A nanobody against a Peptoniphilus DUF3887 protein

The target was a DUF3887 domain-containing protein from Peptoniphilus. Its site combined helices, strands and adjoining loops, with hydrophobic side chains flanked by charged and polar ones.

Target sequence: MKKFKILTLTALVLLLVACGSKTKKMSDEDFNKYQKEAQAAISLVNERKTDEFIDLTEKSLGFKKEILEEGYKNLEKNGKFVEFGDAKGIYEEDKNSGTSYSTILQKVKYEKKDVLFRVSFNKDDKIVGIFFK

Starting nanobody (VHH) sequence: EVQLVESGGGVVQPGGSLRLSCAASGFTFSYYPMSWVRQAPGKGPEWVSRINPDGNSTYYADSVKGRFTISRDNSKNTLYLQMNSLRPEDTALYYCARWDYSRAEDDSSSQGTLVTVSS

This is the structural model for those sequences.
Amino acid sequence: MKKFKILTLTALVLLLVACGSKTKKMSDEDFNKYQKEAQAAISLVNERKTDEFIDLTEKSLGFKKEILEEGYKNLEKNGKFVEFGDAKGIYEEDKNSGTSYSTILQKVKYEKKDVLFRVSFNKDDKIVGIFFK
Amino acid sequence: EVQLVESGGGVVQPGGSLRLSCAASGFTFSYYPMSWVRQAPGKGPEWVSRINPDGNSTYYADSVKGRFTISRDNSKNTLYLQMNSLRPEDTALYYCARWDYSRAEDDSSSQGTLVTVSS
């Protein structure tokens, strides 16, 4: 029988400095900056410039190209990039470290389908997360 | 389905050593940065160390530099933490975490392993 070793959310919350995990609306100033940076990063993904995208990432994470290449297969089904749509900015917090991140949720319009990109930045403006589905 | 199982904790005297292990399953271990995080009783989580997917770059919190060594064996899906020169302030629940690229956070589903440093 598999043994689940789970750090329970309740025990983790009781030990964290900030009770409760939540997002906050991003300031207009940060939104303007990070939306531009997210769009630049998404353009690198759309152009399959994987090495240039990785240069924008936090070096300590050692982003593997394979993480992006798996996503490329899903994006190919949608046709060519048309335009950027609406976006939102939020601040998020790592529940285990308390580190704050700035996240852009960017709609991207392709010929056949819209895709929502999620791009996260650390305090040094390096990418620490990307998701598109 | 992601599973992380720690072992190697215990009670040790100040100045002693322990080696922690984290067995990973349910994902392609070699694609992910891995971290050790610790949580002392009554305190918030503290990030301890990170190792990149290939195992050739390591990073440490200032409080453990020179005493702790993170490593991984991708052929065994296992993460390690060698802890030397242990101090009473190293007493904590230690757990491993996988970086969640979607959420930009260290993600752990484990209960951890307890390290107690005391006379």

Residues are numbered sequentially along each chain, without an antibody numbering scheme. All structures and binding outcomes here were computed, and none was measured. Each step altered the working design, meaning the best variant up to that point.

1. The first substitution put valine in place of the binder's Pro33, which rested against target Leu61. The calculation disfavored it, and proline stayed. No reliable pose emerged, but proline's ring may have shaped the loop in a way that valine could not.

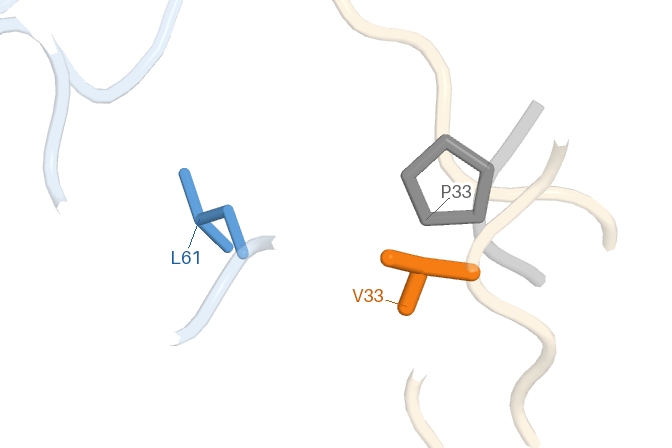
Valine in place of Pro33 near target Leu61, with the old side chain gray, the new one orange and target residues blue. Here and below, any dashes link polar atoms that lie close in one sampled model; the text follows the consensus of the predictions, so the two can differ.

2. Phenylalanine went in place of binder Tyr101, and glycine in place of Glu105. The tyrosine had contacted target Phe63 and Ile67 and made a backbone hydrogen bond with Ile130, while the glutamate lay against target Asp94. The modelled interface improved greatly, and this became the working design. The pose shifted, with phenylalanine keeping those contacts and glycine only grazing Asp94. Relief of repulsion between two carboxylates was a plausible reason, although neither substitution was tested alone.

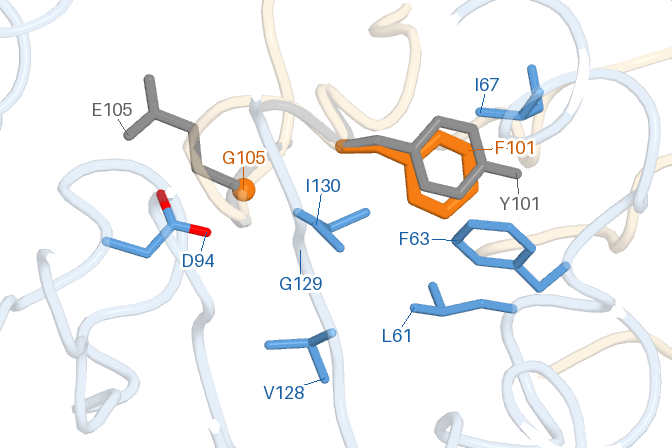
Phenylalanine in place of Tyr101 and glycine in place of Glu105, with target Phe63, Ile67, Asp94 and Ile130.

3. The binder received aspartate in place of Asn56, which had no lasting target contact, and proline in place of Arg103, which hydrogen-bonded to target Ser21 and, through its backbone, Arg118. The pair was expected to hurt and was dropped. In a shifted pose, proline lay against target Tyr101 and Ser120, and binder Ser102 traded its backbone bond to target Arg118 for a side-chain one. Losing the arginine's bonds may have outweighed the new packing.

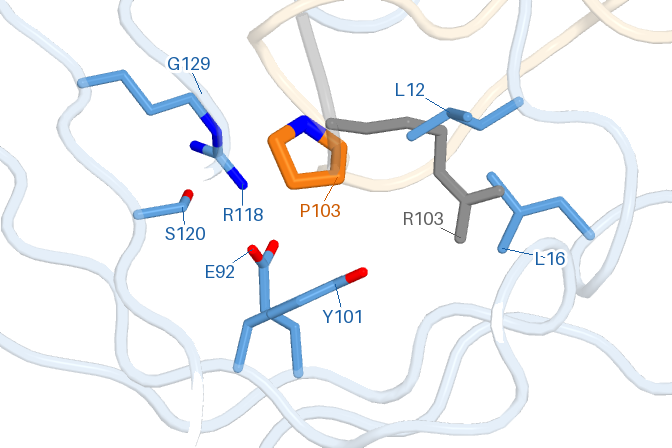
Proline in place of Arg103, with target Tyr101, Arg118 and Ser120.

4. Next came lysine in place of binder Arg50, which lay against target Leu61, and valine in place of Pro53, which met target Gly62 and Lys64. The modelled interface deteriorated sharply, leaving no dependable pose. Arginine's reach or proline's rigidity could have mattered, and both residues were retained.

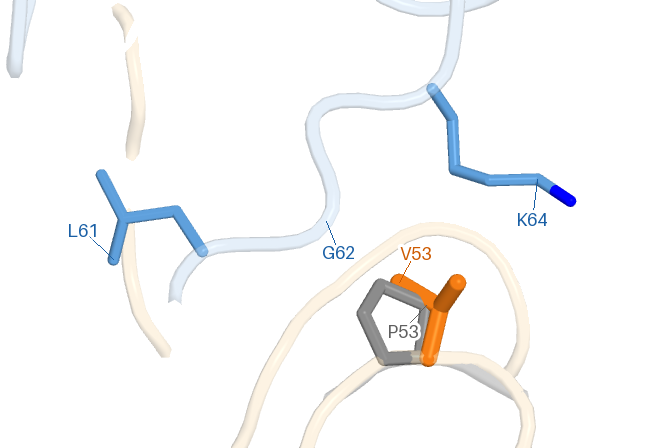
Valine in place of Pro53, overlaid on the earlier pose beside target Leu61, Gly62 and Lys64.

5. Methionine was tried in place of binder Tyr32, which contacted target Ile67, along with proline in place of Gly105, which brushed target Asp94. The calculation strongly disfavored the pair and could not place the binder confidently. Proline may have restricted a backbone that needed glycine's freedom, though methionine could also have contributed.

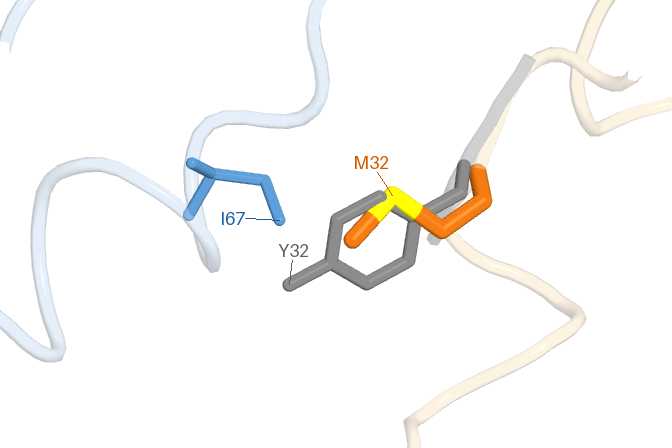
Methionine in place of Tyr32, overlaid on the earlier pose beside target Ile67.

6. This step put lysine in place of binder Ser30, which grazed target Lys64, and glycine in place of Arg103, the partner of target Ser21 and Arg118. Together they were expected to hurt badly, and no convincing complex formed. Repulsion between the lysines and a loosened loop were both possible causes.

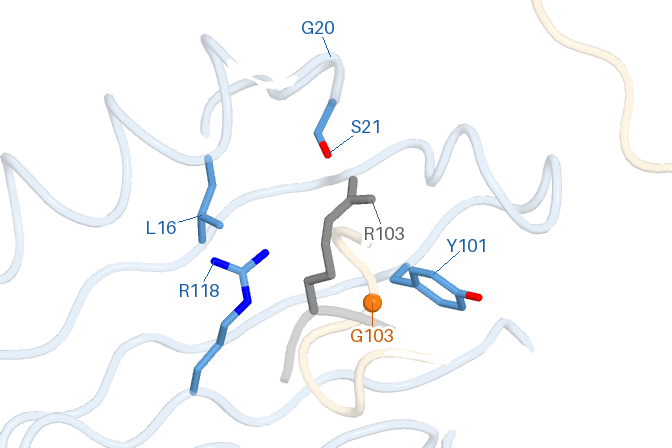
Glycine in place of Arg103, with target Leu16, Ser21 and Arg118.

7. Glycine in place of binder Arg103, which bonded to target Ser21 and Arg118, was now paired with aspartate in place of binder Asn56, which lacked a steady partner. The modelled interface deteriorated severely, and the pose was uncertain. The glycine shared with step 6 was the natural suspect, but it was never isolated.

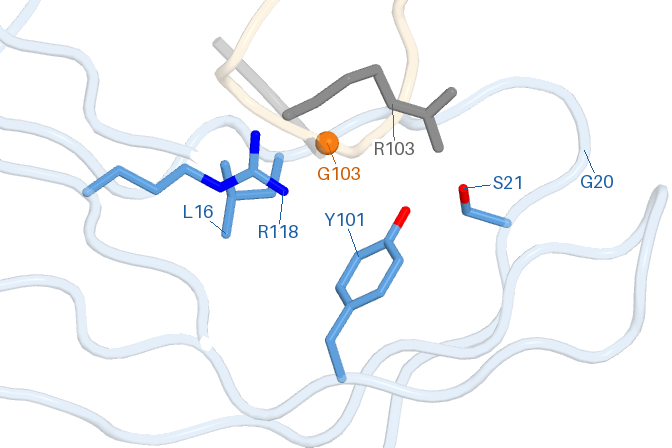
Glycine in place of Arg103, with target Gly20, Ser21 and Arg118.

8. Isoleucine went in place of binder Ser102, and serine in place of Asp106. Ser102 had touched target Phe131 and bonded through its backbone to Arg118, while Asp106 sat near target Asp94 with its backbone bonded to Asn96. The calculation heavily disfavored the variant. With no trustworthy pose, crowding by the branched isoleucine remained a guess.

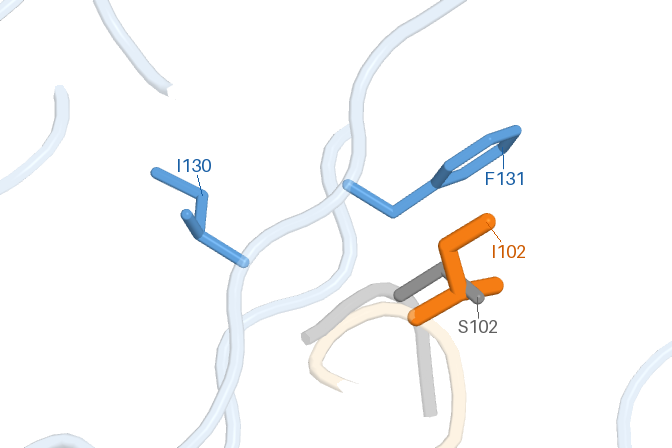
Isoleucine in place of Ser102, with target Ile130 and Phe131.

9. The binder took aspartate in place of Ser30, at the edge of target Lys64, and alanine in place of Tyr32, which leaned on target Ile67. This was expected to hurt considerably, and it gave no settled pose. Any attraction to the lysine was apparently insufficient, perhaps because alanine left this loop poorly supported.

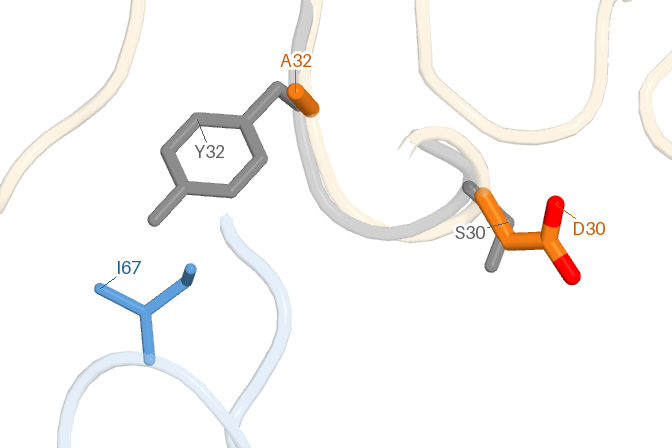
Alanine in place of Tyr32 and aspartate in place of Ser30, overlaid on the earlier pose near target Ile67.

10. Lysine in place of binder Ser30, beside target Lys64, was combined with proline in place of Arg103, which bonded to target Ser21 and Arg118. The calculation strongly disfavored the combination and found no reliable pose. The same proline had retained a pose in step 3, suggesting that the added positive charge made matters worse.

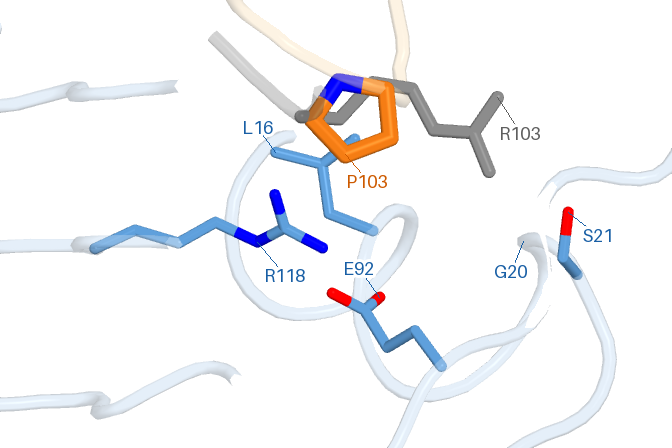
Proline in place of Arg103, overlaid on the earlier pose with target Leu16, Ser21 and Arg118.

11. A single substitution put leucine in place of binder Tyr32, the neighbor of target Ile67. The modelled interface deteriorated markedly, and the binder could not be placed with confidence. In this working design, a smaller aliphatic side chain apparently could not stand in for the aromatic ring.

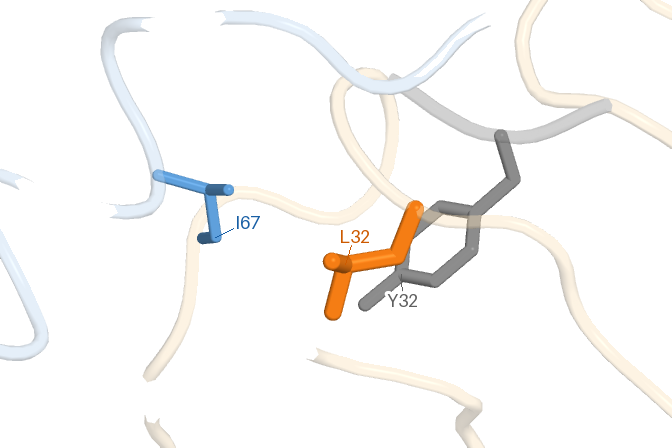
Leucine in place of Tyr32, with target Ile67.

12. Glutamate went in place of binder Tyr31, and arginine in place of Tyr32. Both rings had contacted target Ile67, and the first also met target Glu66. The pair was expected to hurt greatly, with no credible pose. Charged groups probably suited the isoleucine poorly, and glutamate may also have repelled Glu66.

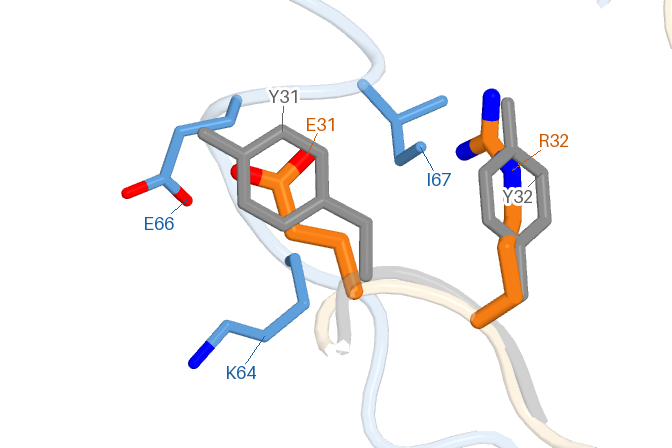
Glutamate in place of Tyr31 and arginine in place of Tyr32, overlaid on the earlier pose with target Lys64, Glu66 and Ile67.

13. The working design, still that of step 2, received threonine in place of Asp106, which lay near target Asp94 and bonded through its backbone to target Asn96. The calculation favored the substitution, and it was carried forward. Threonine hydrogen-bonded to both residues and added a backbone bond to Asp94, while binder Trp47 gained a backbone-to-backbone bond with Asn96. The likely benefit was that a neutral hydroxyl turned a repelling neighbor into a partner.

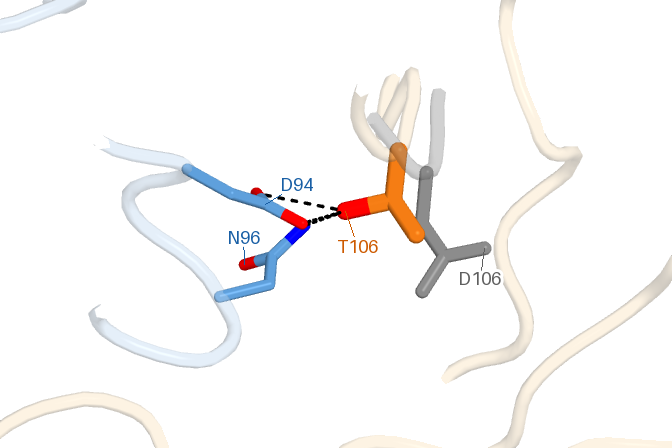
Threonine in place of Asp106, with target Asp94 and Asn96.

14. Leucine was placed in the binder in place of Phe101, with tyrosine in place of Ser102. The phenylalanine had contacted target Leu61, Phe63 and Ile67 and paired with the backbone of Ile130, while the serine engaged target Arg118 and Phe131. The modelled interface deteriorated steeply, leaving no clear pose. Losing one ring or finding no room for the other could have been responsible.

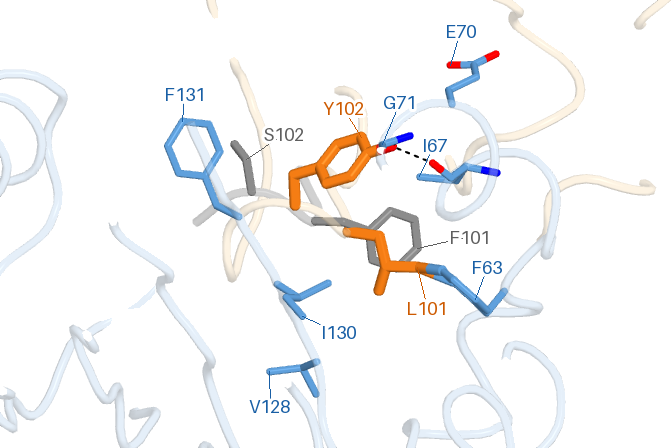
Leucine in place of Phe101 and tyrosine in place of Ser102, with target Phe63, Ile67, Ile130 and Phe131.

15. This step put tryptophan in place of binder Arg103, whose backbone bonded to target Arg118, and aspartate in place of Thr106, the partner of target Asp94 and Asn96. The variant was strongly disfavored by the calculation and had no dependable pose. Aspartate presumably restored the repulsion removed in step 13, and tryptophan's bulk may have added to the cost.

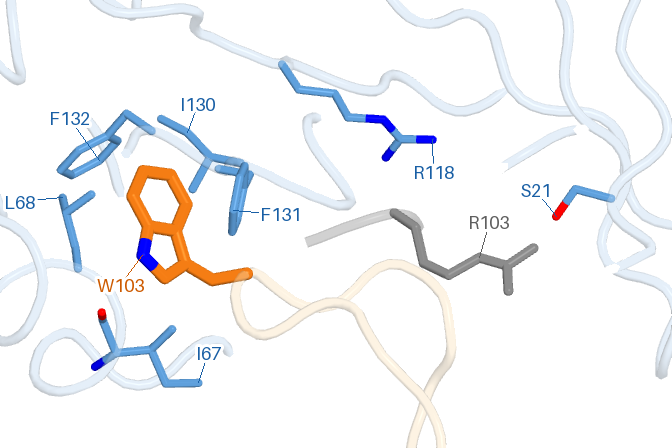
Tryptophan in place of Arg103, overlaid on the earlier pose with target Ser21, Arg118 and Phe131.

16. Leucine went in place of binder Tyr32, which touched target Ile67, and tyrosine in place of Phe101, which met target Leu61, Phe63, Ile67 and Ile130. The modelled interface improved greatly, and both entered the working design. Leucine only skimmed Ile67. The new tyrosine kept the Phe63 and Ile67 contacts and the Ile130 backbone bond, exchanging Leu61 for target Val128 and Gly129, and binder Tyr31 gained a hydrogen bond to target Glu70. Since leucine alone was disfavored in step 11, its effect seemed to depend on binder Tyr101, Thr106 or both.

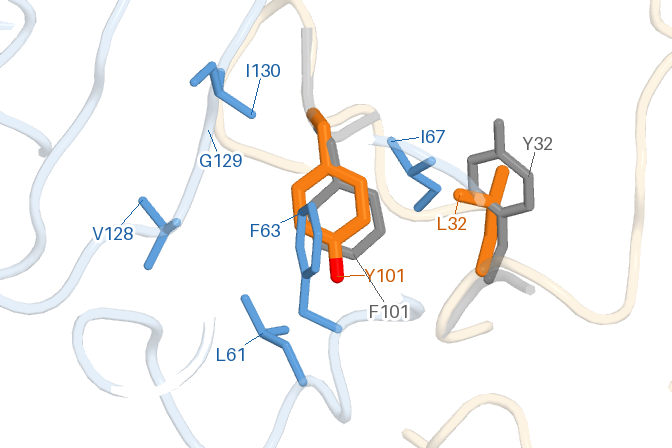
Tyrosine in place of Phe101 and leucine in place of Tyr32, with target Phe63, Ile67, Val128, Gly129 and Ile130.

17. Isoleucine was tried in place of binder Ser30, which brushed target Lys64, with tyrosine in place of Gly105, which lightly touched target Asp94 and Tyr101. The pair was expected to hurt severely and yielded no reliable pose. A large ring may not have fitted where glycine sat, though isoleucine's share was unknown.

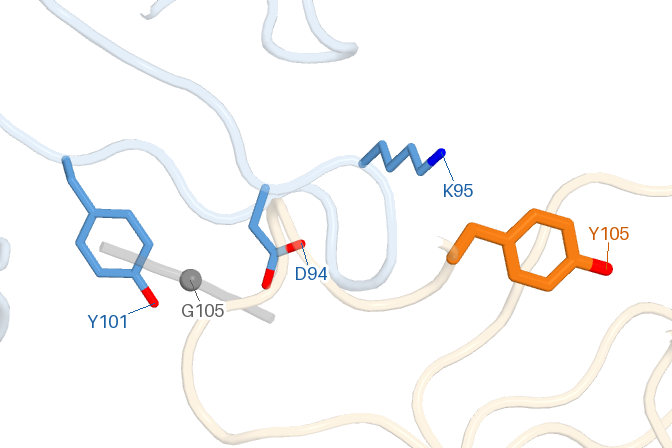
Tyrosine in place of Gly105, overlaid on the earlier pose with target Asp94, Lys95 and Tyr101.

18. The binder received leucine in place of Asp54, which formed a salt bridge with target Lys64, and serine in place of Thr106, which bonded to target Asp94 and Asn96. The calculation heavily disfavored this, leaving the pose unresolved. Because serine kept a hydroxyl, the lost salt bridge seemed the likelier cause, although threonine's methyl group may also have mattered.

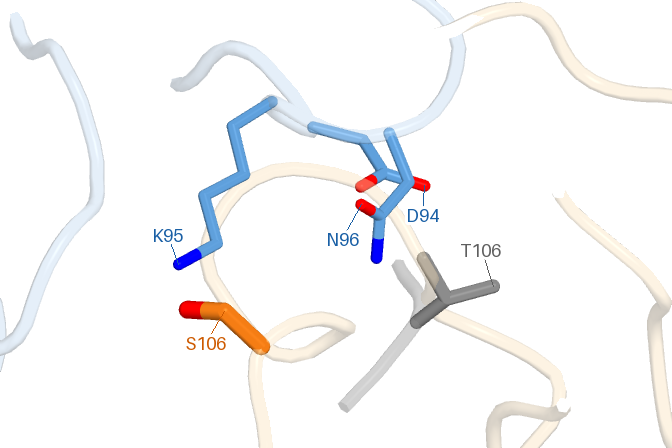
Serine in place of Thr106, overlaid on the earlier pose with target Asp94, Lys95 and Asn96.

The best variant overall was that of step 16, with leucine in place of Tyr32, glycine in place of Glu105 and threonine in place of Asp106. The calculation favored it far above the start and modelled its interface with confidence.

Final nanobody sequence: EVQLVESGGGVVQPGGSLRLSCAASGFTFSYLPMSWVRQAPGKGPEWVSRINPDGNSTYYADSVKGRFTISRDNSKNTLYLQMNSLRPEDTALYYCARWDYSRAGTDSSSQGTLVTVSS

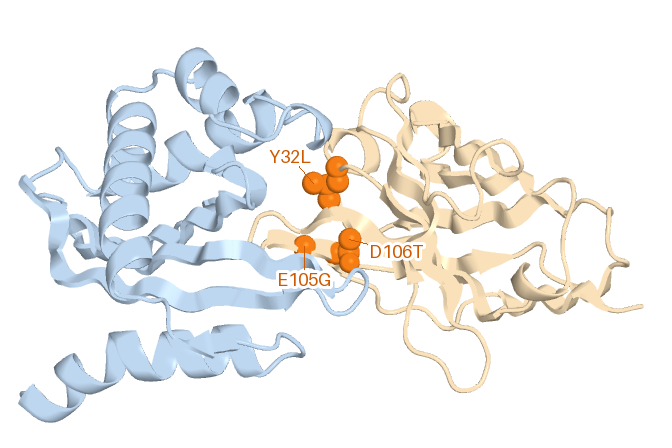
The whole final complex, with the target pale blue, the binder pale orange and side chains that differ from the start as orange spheres.

The predictions favored an aromatic center, with binder Trp99 and Tyr101 covering target Leu61, Phe63, Ile67 and Val128, and a backbone bond to target Ile130. Around it, binder Tyr31 met target Ile67 and Glu70, binder Pro33 and Arg50 lay against target Leu61, and binder Pro53 and Asp54 engaged target Lys64. Serine and arginine were preferred at binder positions 102 and 103, where the backbone bonded to target Arg118. Near target Asp94 and Asn96, the favored binder residues were small and neutral: glycine at 105 and a hydrogen-bonding threonine at 106.

The predictions argued against acidic side chains facing target Asp94 and against valine at binder position 33, while leucine at 32 depended on its context. On the weaker evidence of paired substitutions, they also discouraged bulk at binder positions 102 and 105, replacement of Ser30 or Arg103, and loss of the Asp54 salt bridge.